# Editing a minibinder against a Rho-GAP domain-containing protein

The target is a Rho-GAP domain-containing protein from Rhabditida.

Target sequence: MHASVLLKTFLRSLGEPVTTNALYPDLVALADVPKPGKTEAIKLIVQKLPRENYQLLKTVIKFLTKVADHSKINLMSANNLSVVFGPNLTWPTDQQVPVSQLNNLNHFCYKLIVDFEKIFEQ

Starting binder sequence: SYRAIFLVLFVENYRLEHGLKPLTPEQEEEIEEIIEEAAAATENPEEKMEEAKERIKEILRRN

A model of the two together, with the target as the first chain:
Amino acid sequence: MHASVLLKTFLRSLGEPVTTNALYPDLVALADVPKPGKTEAIKLIVQKLPRENYQLLKTVIKFLTKVADHSKINLMSANNLSVVFGPNLTWPTDQQVPVSQLNNLNHFCYKLIVDFEKIFEQ
Amino acid sequence: SYRAIFLVLFVENYRLEHGLKPLTPEQEEEIEEIIEEAAAATENPEEKMEEAKERIKEILRRN
């Protein structure tokens, strides 16, 4: 089950990423966070979002967790979704995502999916 | 707009929950128009969102 072209299209149409231009530096800095603390660092960043952005992101990621669960496939399904949706959740102002940042931004999306309950608890 | 994305998520969740096939090009065009119309509404946005959901379900049930 693939997410539709419509979801990607409308996410890109927002004028700025759902994660906001202001938080982009924080998302880039996640590359410097050691693995044991990465999920908590992501939770703290996401909590900085305006309420509307937070709720929208949560709803998108919840849908992606359902897609991953419905396929009953290993981490590759969540990994494939992160490659498709990572660039649609965040990008730098006035430029394409640098190649050096693609894995970092995809990993951010991956962690949102696999650690959804921890990140969006409360 | 955020309303447009919530309607897309409604479509995708409905398809997932009911085991529906991917949208045909005709369904995609029809649904996109409904979503854009509802998302652009300046009057009674909650009612427009609910109307859009009902119209979308009718299209999806044509399967």

Every structure and outcome here comes from computational prediction, and no binding has been measured.

## Step 1: I5M/N13L

Upon I5M/N13L, the complex is predicted to form far less readily. In the starting binder, I5 on the first helix rests against the target's F10, L11, L14 and L56, while N13 hydrogen-bonds to the target's K66. Methionine is more flexible than isoleucine, and leucine cannot make that bond. The variant has no reliable placement on the target, and either edit could be responsible. The starting binder remains the parent sequence.

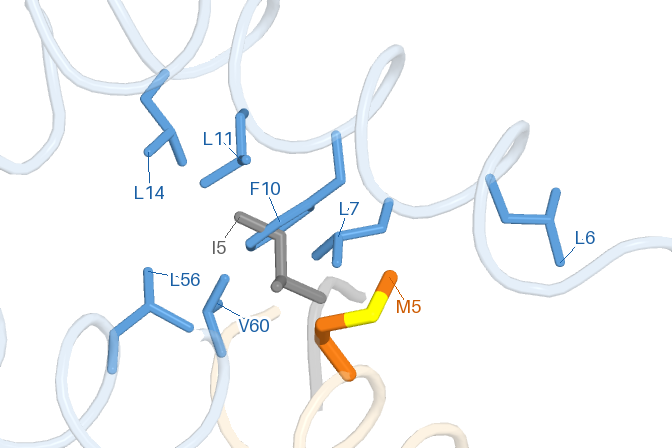
The I5M site among target residues including F10, L11, L14 and L56, with the old side chain gray, the new one orange and the target's residues blue. Throughout, dashed lines are the polar contacts of just the one model drawn; the discussion ignores those that don't recur across predictions.

## Step 2: E12L

If E12L is made, binding is likely to be poorer. The binder's E12, on the first helix, hydrogen-bonds to the target's S4 and lies against F63. Leucine keeps F63 and reaches the target's A3 and L7, but gives up the bond. On the binder's second helix, E28 picks up the target's M1, while I35 and E36 lose its F10. The new nonpolar contacts apparently do not repay these losses, so E12 stays.

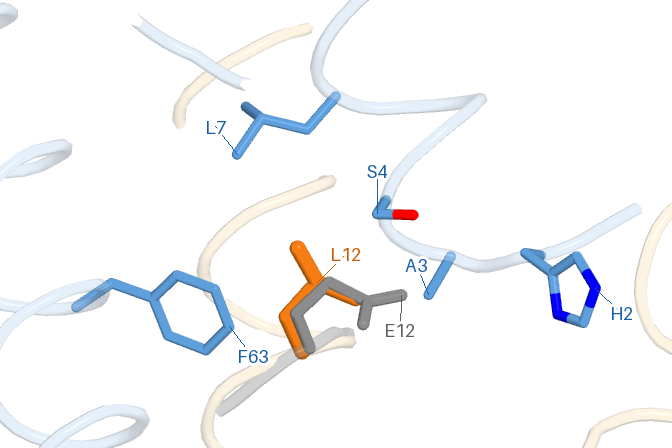
E12L beside the target's A3, S4, L7 and F63.

## Step 3: V8A

Carrying V8A, the binder is predicted to bind better than the parent sequence. Its V8, on the first helix, touches the target's L6, L7 and F10. Alanine keeps L6 and L7 and lets go of F10, while the binder's I31 gains contact with L6. A smaller side chain may let the binder settle more comfortably against this target helix, and alanine also favors helices more than valine does. V8A is carried forward.

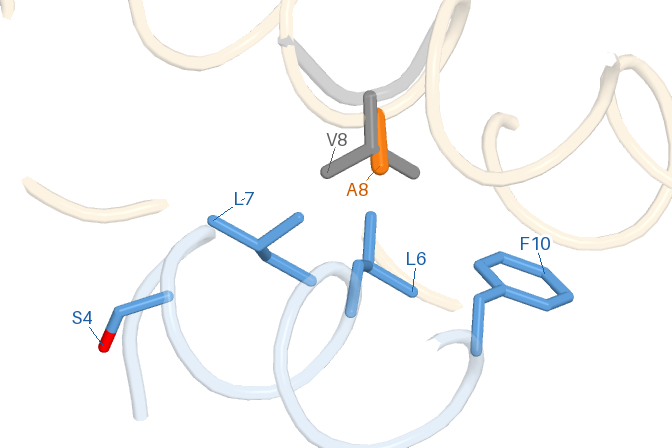
V8A facing the target's L6, L7 and F10.

## Step 4: E12R/P22I

Upon E12R/P22I, the modelled complex forms much less readily. The binder's E12 now sits against the target's A3 and F63, and its loop residue P22 only grazes the target's H2. Arginine reverses the charge at position 12, and isoleucine removes proline's restraint on the loop. With no dependable arrangement to inspect, we cannot separate these effects. Neither edit is kept.

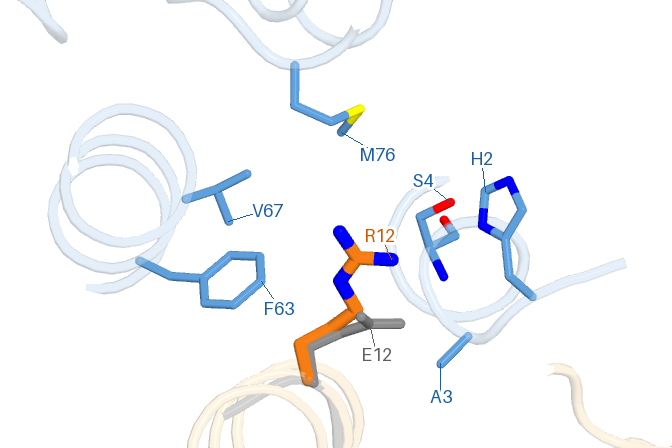
E12R near the target's A3, S4 and F63, with the variant laid onto the earlier design's pose.

## Step 5: I5F/F6N

If I5F/F6N is made, we expect weaker binding. At binder position 5, phenylalanine keeps the target's F10 and L56 but trades L11 and L14 for L7, T59 and V60. At position 6, asparagine makes no lasting contact where the ring lay against the target's L56 and T59.

The binder also shifts. Its V11 and E12 reach the target's L6 and L7, respectively, but its Y2 loses L14, L56 and a hydrogen bond to N53. Added bulk at one position, a missing ring at the next, or both may unseat this end of the helix. The parent sequence is unchanged.

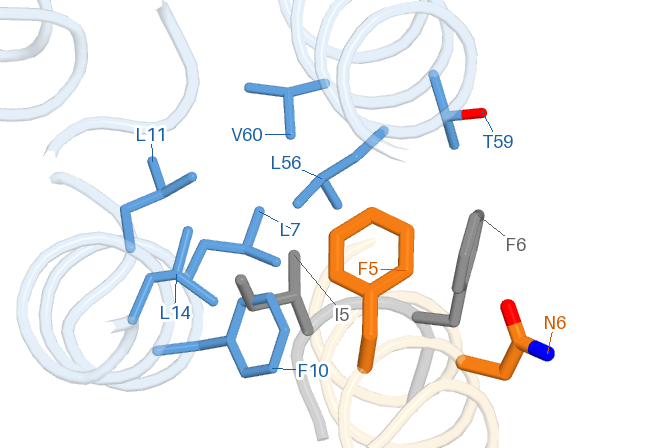
I5F/F6N with the target's L7, F10, L11, L14, L56, T59 and V60.

## Step 6: E12L

Carrying E12L, this time alongside A8, the binder is greatly impaired in predicted binding. The glutamate's contacts with the target's A3 and F63 give way to an uncertain placement of the whole binder. The penalty is larger than in step 2, even though the parent sequence no longer shows the bond to the target's S4. That bond alone therefore seems not to explain the value of E12, which is retained.

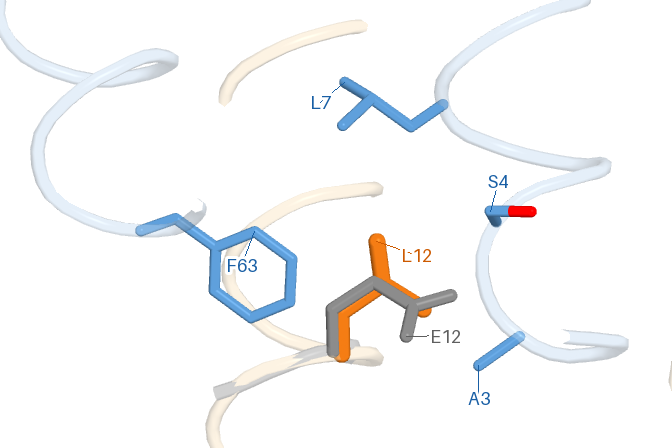
E12L near the target's A3, S4, L7 and F63.

## Step 7: E12V

Upon E12V, the complex is predicted to form far less readily. Valine is shorter than glutamate and branches close to the backbone, so it may fit poorly between the target's A3 and F63, though no trustworthy pose emerges to show this. Since leucine also fares badly, a reasonable inference is that this site near the target's amino terminus prefers glutamate's polar tip to a purely hydrophobic group. E12 stays.

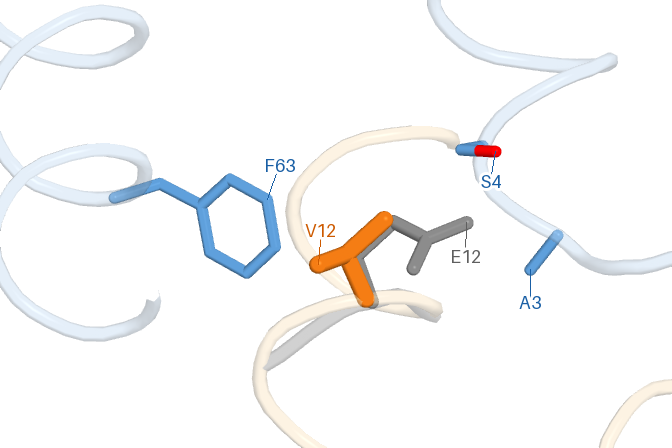
E12V by the target's A3, S4 and F63, with the variant superimposed on the earlier design's pose.

## Step 8: F6I/A8M

If F6I/A8M is made, binding is likely to be much poorer. Isoleucine replaces the flat binder ring that covers the target's L56 and T59, and methionine puts a long chain where alanine meets the target's L6 and L7. The variant cannot be positioned with confidence. Crowding at position 8 would agree with step 3, but the loss of the ring could matter as much. Both edits are dropped.

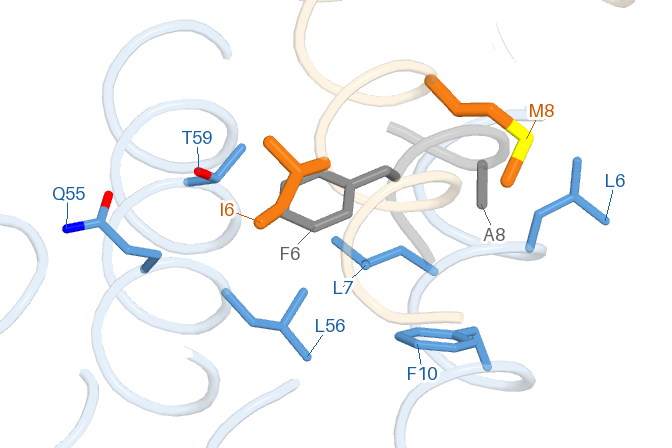
F6I/A8M with the target's L6, L7, F10, L56 and T59.

## Step 9: N13E

Carrying N13E, the binder is about unchanged in predicted binding. Its N13 touches the target's F63 and hydrogen-bonds to K66. Glutamate keeps F63 and turns the bond into a salt bridge. An exposed charge pair often gains little because both partners must shed water, which may be why the exchange is neutral. The parent sequence keeps N13.

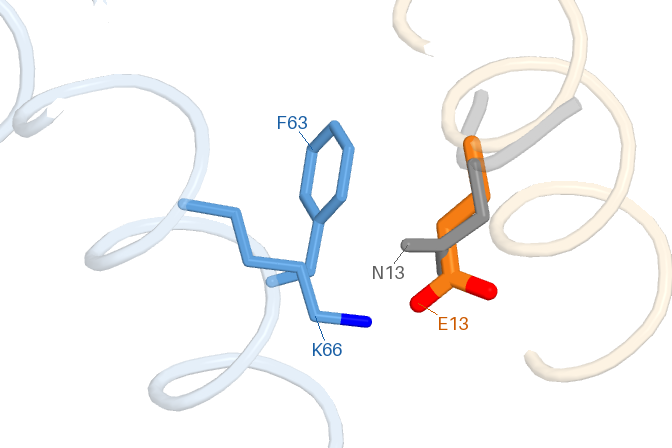
N13E next to the target's F63 and K66.

## Step 10: A8L

Upon A8L, the modelled complex forms much less readily. The binder's alanine fits against the target's L6 and L7, whereas the leucine variant finds no convincing position. This single edit sharpens the lesson of step 3: alanine outperforms both valine and leucine. Leucine suits helices well, so limited space is the likelier explanation. A8 stays.

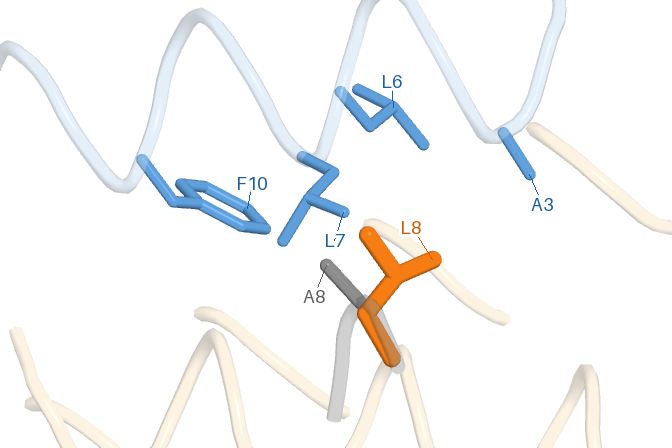
A8L facing the target's A3, L6, L7 and F10.

## Step 11: F6M/I31G

If F6M/I31G is made, we expect far weaker binding. Methionine replaces the binder's ring over the target's L56 and T59. Glycine removes the side chain with which the binder's second helix touches the target's L6, and may also loosen that helix. The resulting placement is too uncertain to apportion the loss, and neither edit is kept.

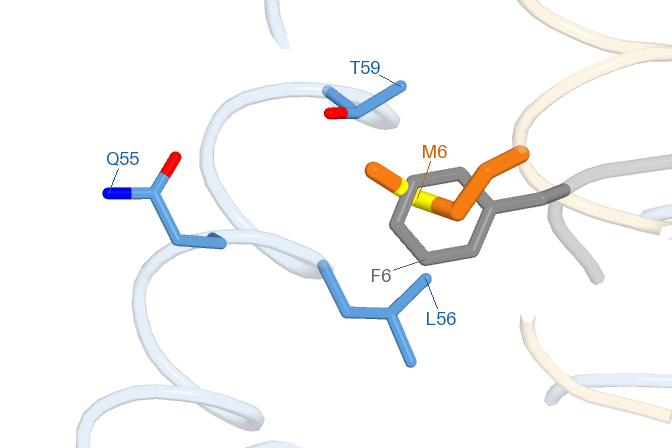
F6M beside the target's Q55, L56 and T59.

## Step 12: F6Y/R15N

Carrying F6Y/R15N, the binder is improved in predicted binding. Tyrosine at binder position 6 lies against the target's L56 and T59, just as phenylalanine does, and adds a hydroxyl. Further along the first helix, R15 touches the target's A3, while its asparagine replacement has no persistent partner. These contacts do not explain the gain, and this step alone cannot assign it to either edit. Both enter the parent sequence.

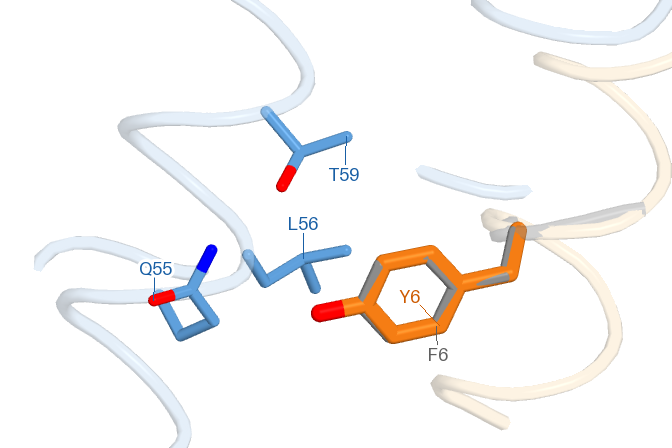
F6Y beside the target's Q55, L56 and T59.

## Step 13: E32V/I35R

Upon E32V/I35R, the complex is predicted to form far less readily. Both original residues lie on the binder's second helix and touch the target's F10. Valine shortens the reach of position 32, and arginine brings a charge to a nonpolar contact at position 35. Either could disturb the packing around F10, but the variant has no reliable pose in which to check. The parent sequence stands.

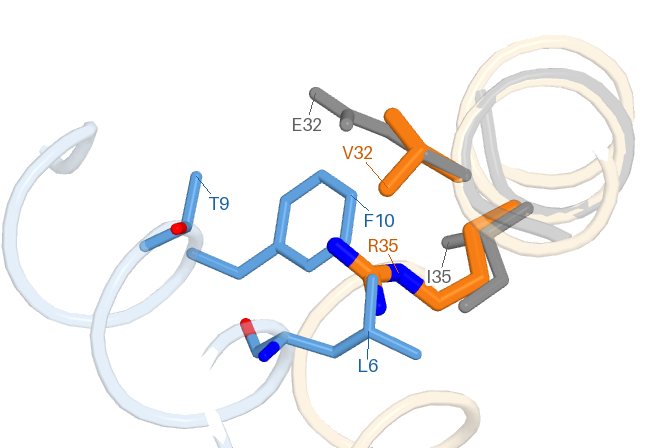
E32V/I35R near the target's L6, T9 and F10, with the variant laid onto the earlier design's pose.

## Step 14: I35Q

If I35Q is made, binding is likely to be much poorer. Replacing the binder's isoleucine against the target's F10 with a polar amide is enough to leave the complex ill defined. Together with step 13, this suggests that position 35 needs a hydrophobic side chain, whether to cover F10 or to hold the binder's helices together. I35 stays.

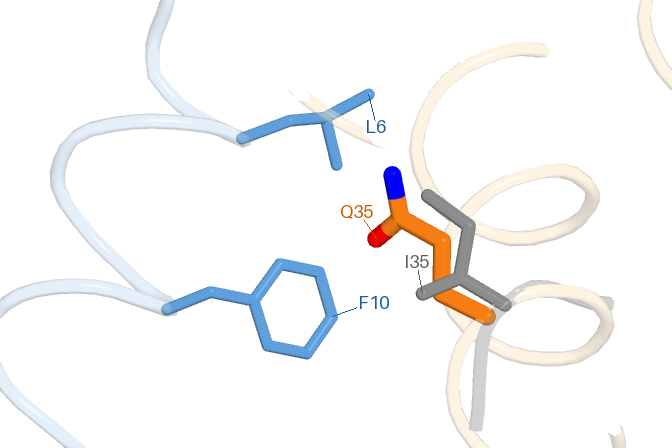
I35Q by the target's L6 and F10, with the variant superimposed on the earlier design's pose.

## Step 15: Y6F

Carrying Y6F, the binder is greatly impaired in predicted binding. Either ring at this binder position touches the target's L56 and T59, so the contacts offer no explanation. The comparison does isolate the hydroxyl, however. With N15 present, tyrosine is strongly preferred, which points to F6Y as the useful edit in step 12. Y6 is retained.

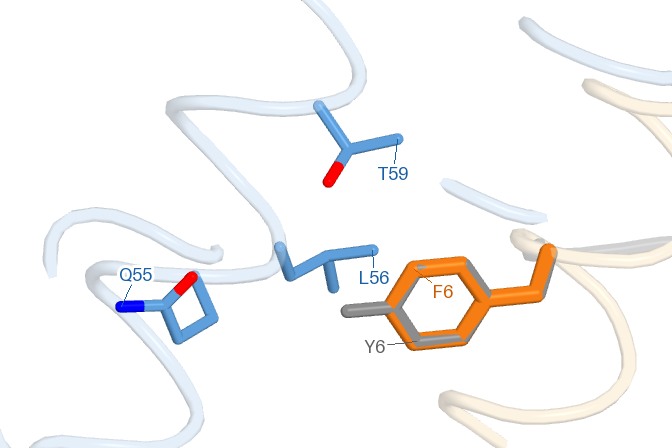
Y6F beside the target's Q55, L56 and T59.

## Step 16: L16V

Upon L16V, the modelled complex forms less readily. The binder's L16, late in the first helix, reaches the target's K66, V67 and H70. Valine loses these and touches only the target's F63. The shorter side chain is still hydrophobic but probably cannot span the gap to this edge of the site. L16 stays.

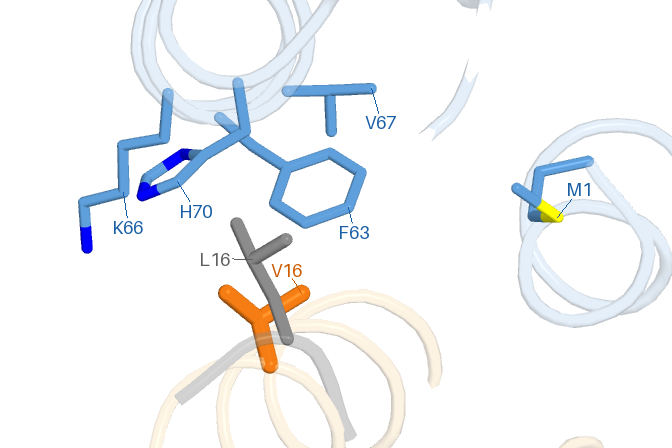
L16V with the target's F63, K66, V67 and H70.

## Step 17: L9G/E12Q

If L9G/E12Q is made, we expect far weaker binding. The binder's L9 sits centrally among the target's L7, T59, V60 and F63, and glycine strips away that packing while making the helix more flexible. Glutamine removes the charge of the binder's E12, here in contact with the target's S4 and F63. No credible pose remains. Losing the leucine is a plausible cause, but glutamine is not tested alone. Neither edit is kept.

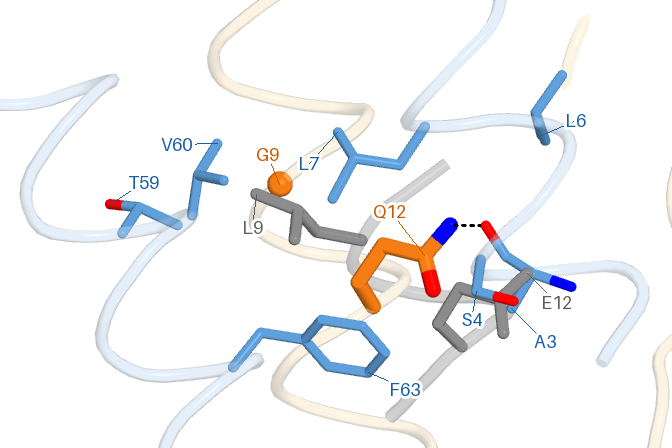
L9G/E12Q with the target's S4, L7, T59, V60 and F63.

## Step 18: Y2F

Carrying Y2F, the binder is predicted to bind better than the parent sequence. Its Y2, at the start of the first helix, lies against the target's L14, E52, N53 and L56 and hydrogen-bonds to N53. Phenylalanine keeps the same neighbors without the bond. Perhaps the hydroxyl costs more to remove from water than its bond returns. Compare step 15, where the same chemical change has the opposite effect at another site. Y2F is carried forward.

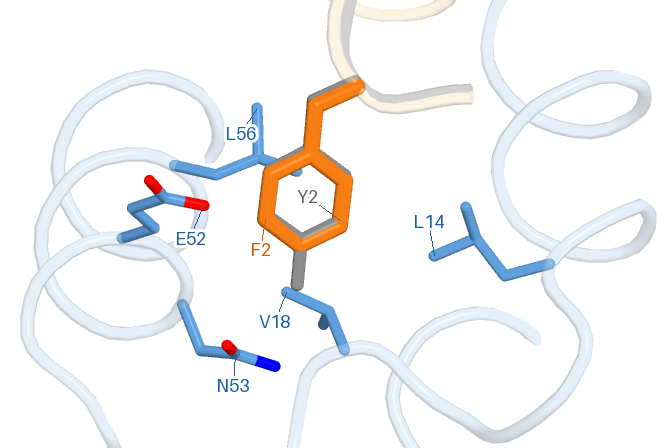
Y2F among the target's L14, E52, N53 and L56.

## Step 19: L9F/E32Q

Upon L9F/E32Q, the complex is predicted to form far less readily. Phenylalanine at binder position 9 keeps the target's T59 and F63 but loses L7 and V60, while glutamine at position 32 still touches the target's F10. The binder's Y6 gains a hydrogen bond to the backbone of the target's L56, and its L16 reaches F63, evidently without compensating. The ring may be too large to sit as deeply as leucine, although the lost charge at position 32 could also contribute. Both edits are dropped.

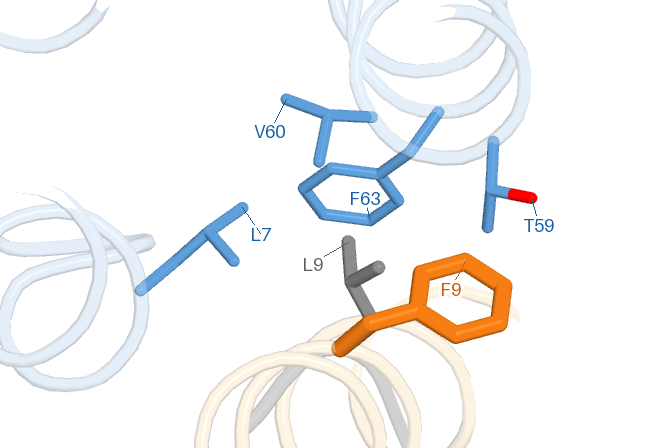
L9F facing the target's L7, T59, V60 and F63.

## The final design

The best design overall carries Y2F/F6Y/V8A/R15N. It is predicted to bind far better than the starting binder, and its interface is modelled with confidence.

Final binder sequence: SFRAIYLALFVENYNLEHGLKPLTPEQEEEIEEIIEEAAAATENPEEKMEEAKERIKEILRRN

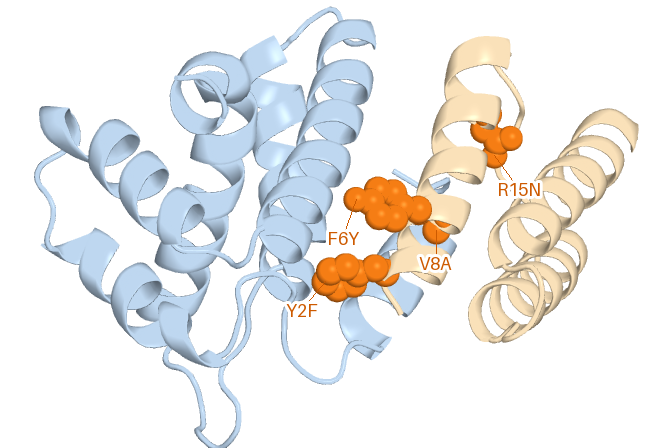
The whole final complex, with the target pale blue, the binder pale orange and the side chains that differ from the start as orange spheres.

## What the target wants from a binder

The predictions favor a helix laid along the target's largely hydrophobic surface of L7, F10, L11, L14, L56, V60 and F63. The binder's I5 and L9 occupy its center, and every variant that replaces them fares worse, though always in company with another edit. The aromatic preferences are specific: phenylalanine at binder position 2, against the target's L14 and N53, and tyrosine at position 6, over its L56 and T59. Binder position 8 does best with a small alanine facing the target's L6 and L7.

Further along the binder's helix, the predictions favor glutamate at position 12 and the reach of leucine at position 16, toward the target's V67 and H70. Position 13 accepts asparagine or glutamate opposite the target's K66, which also forms a salt bridge with the binder's E17 in the final model. The second helix covers the target's L6 with I31 and its F10 with E32, I35 and E36, and the evidence is clearest for keeping position 35 hydrophobic.

The changes to avoid, by these predictions, are added bulk at binder position 8, aliphatic replacements at 12, a shorter side chain at 16, a polar one at 35 and removal of the hydroxyl at 6. An extra hydrogen bond or salt bridge is no guarantee of better predicted binding, and the fit of each side chain appears to matter more.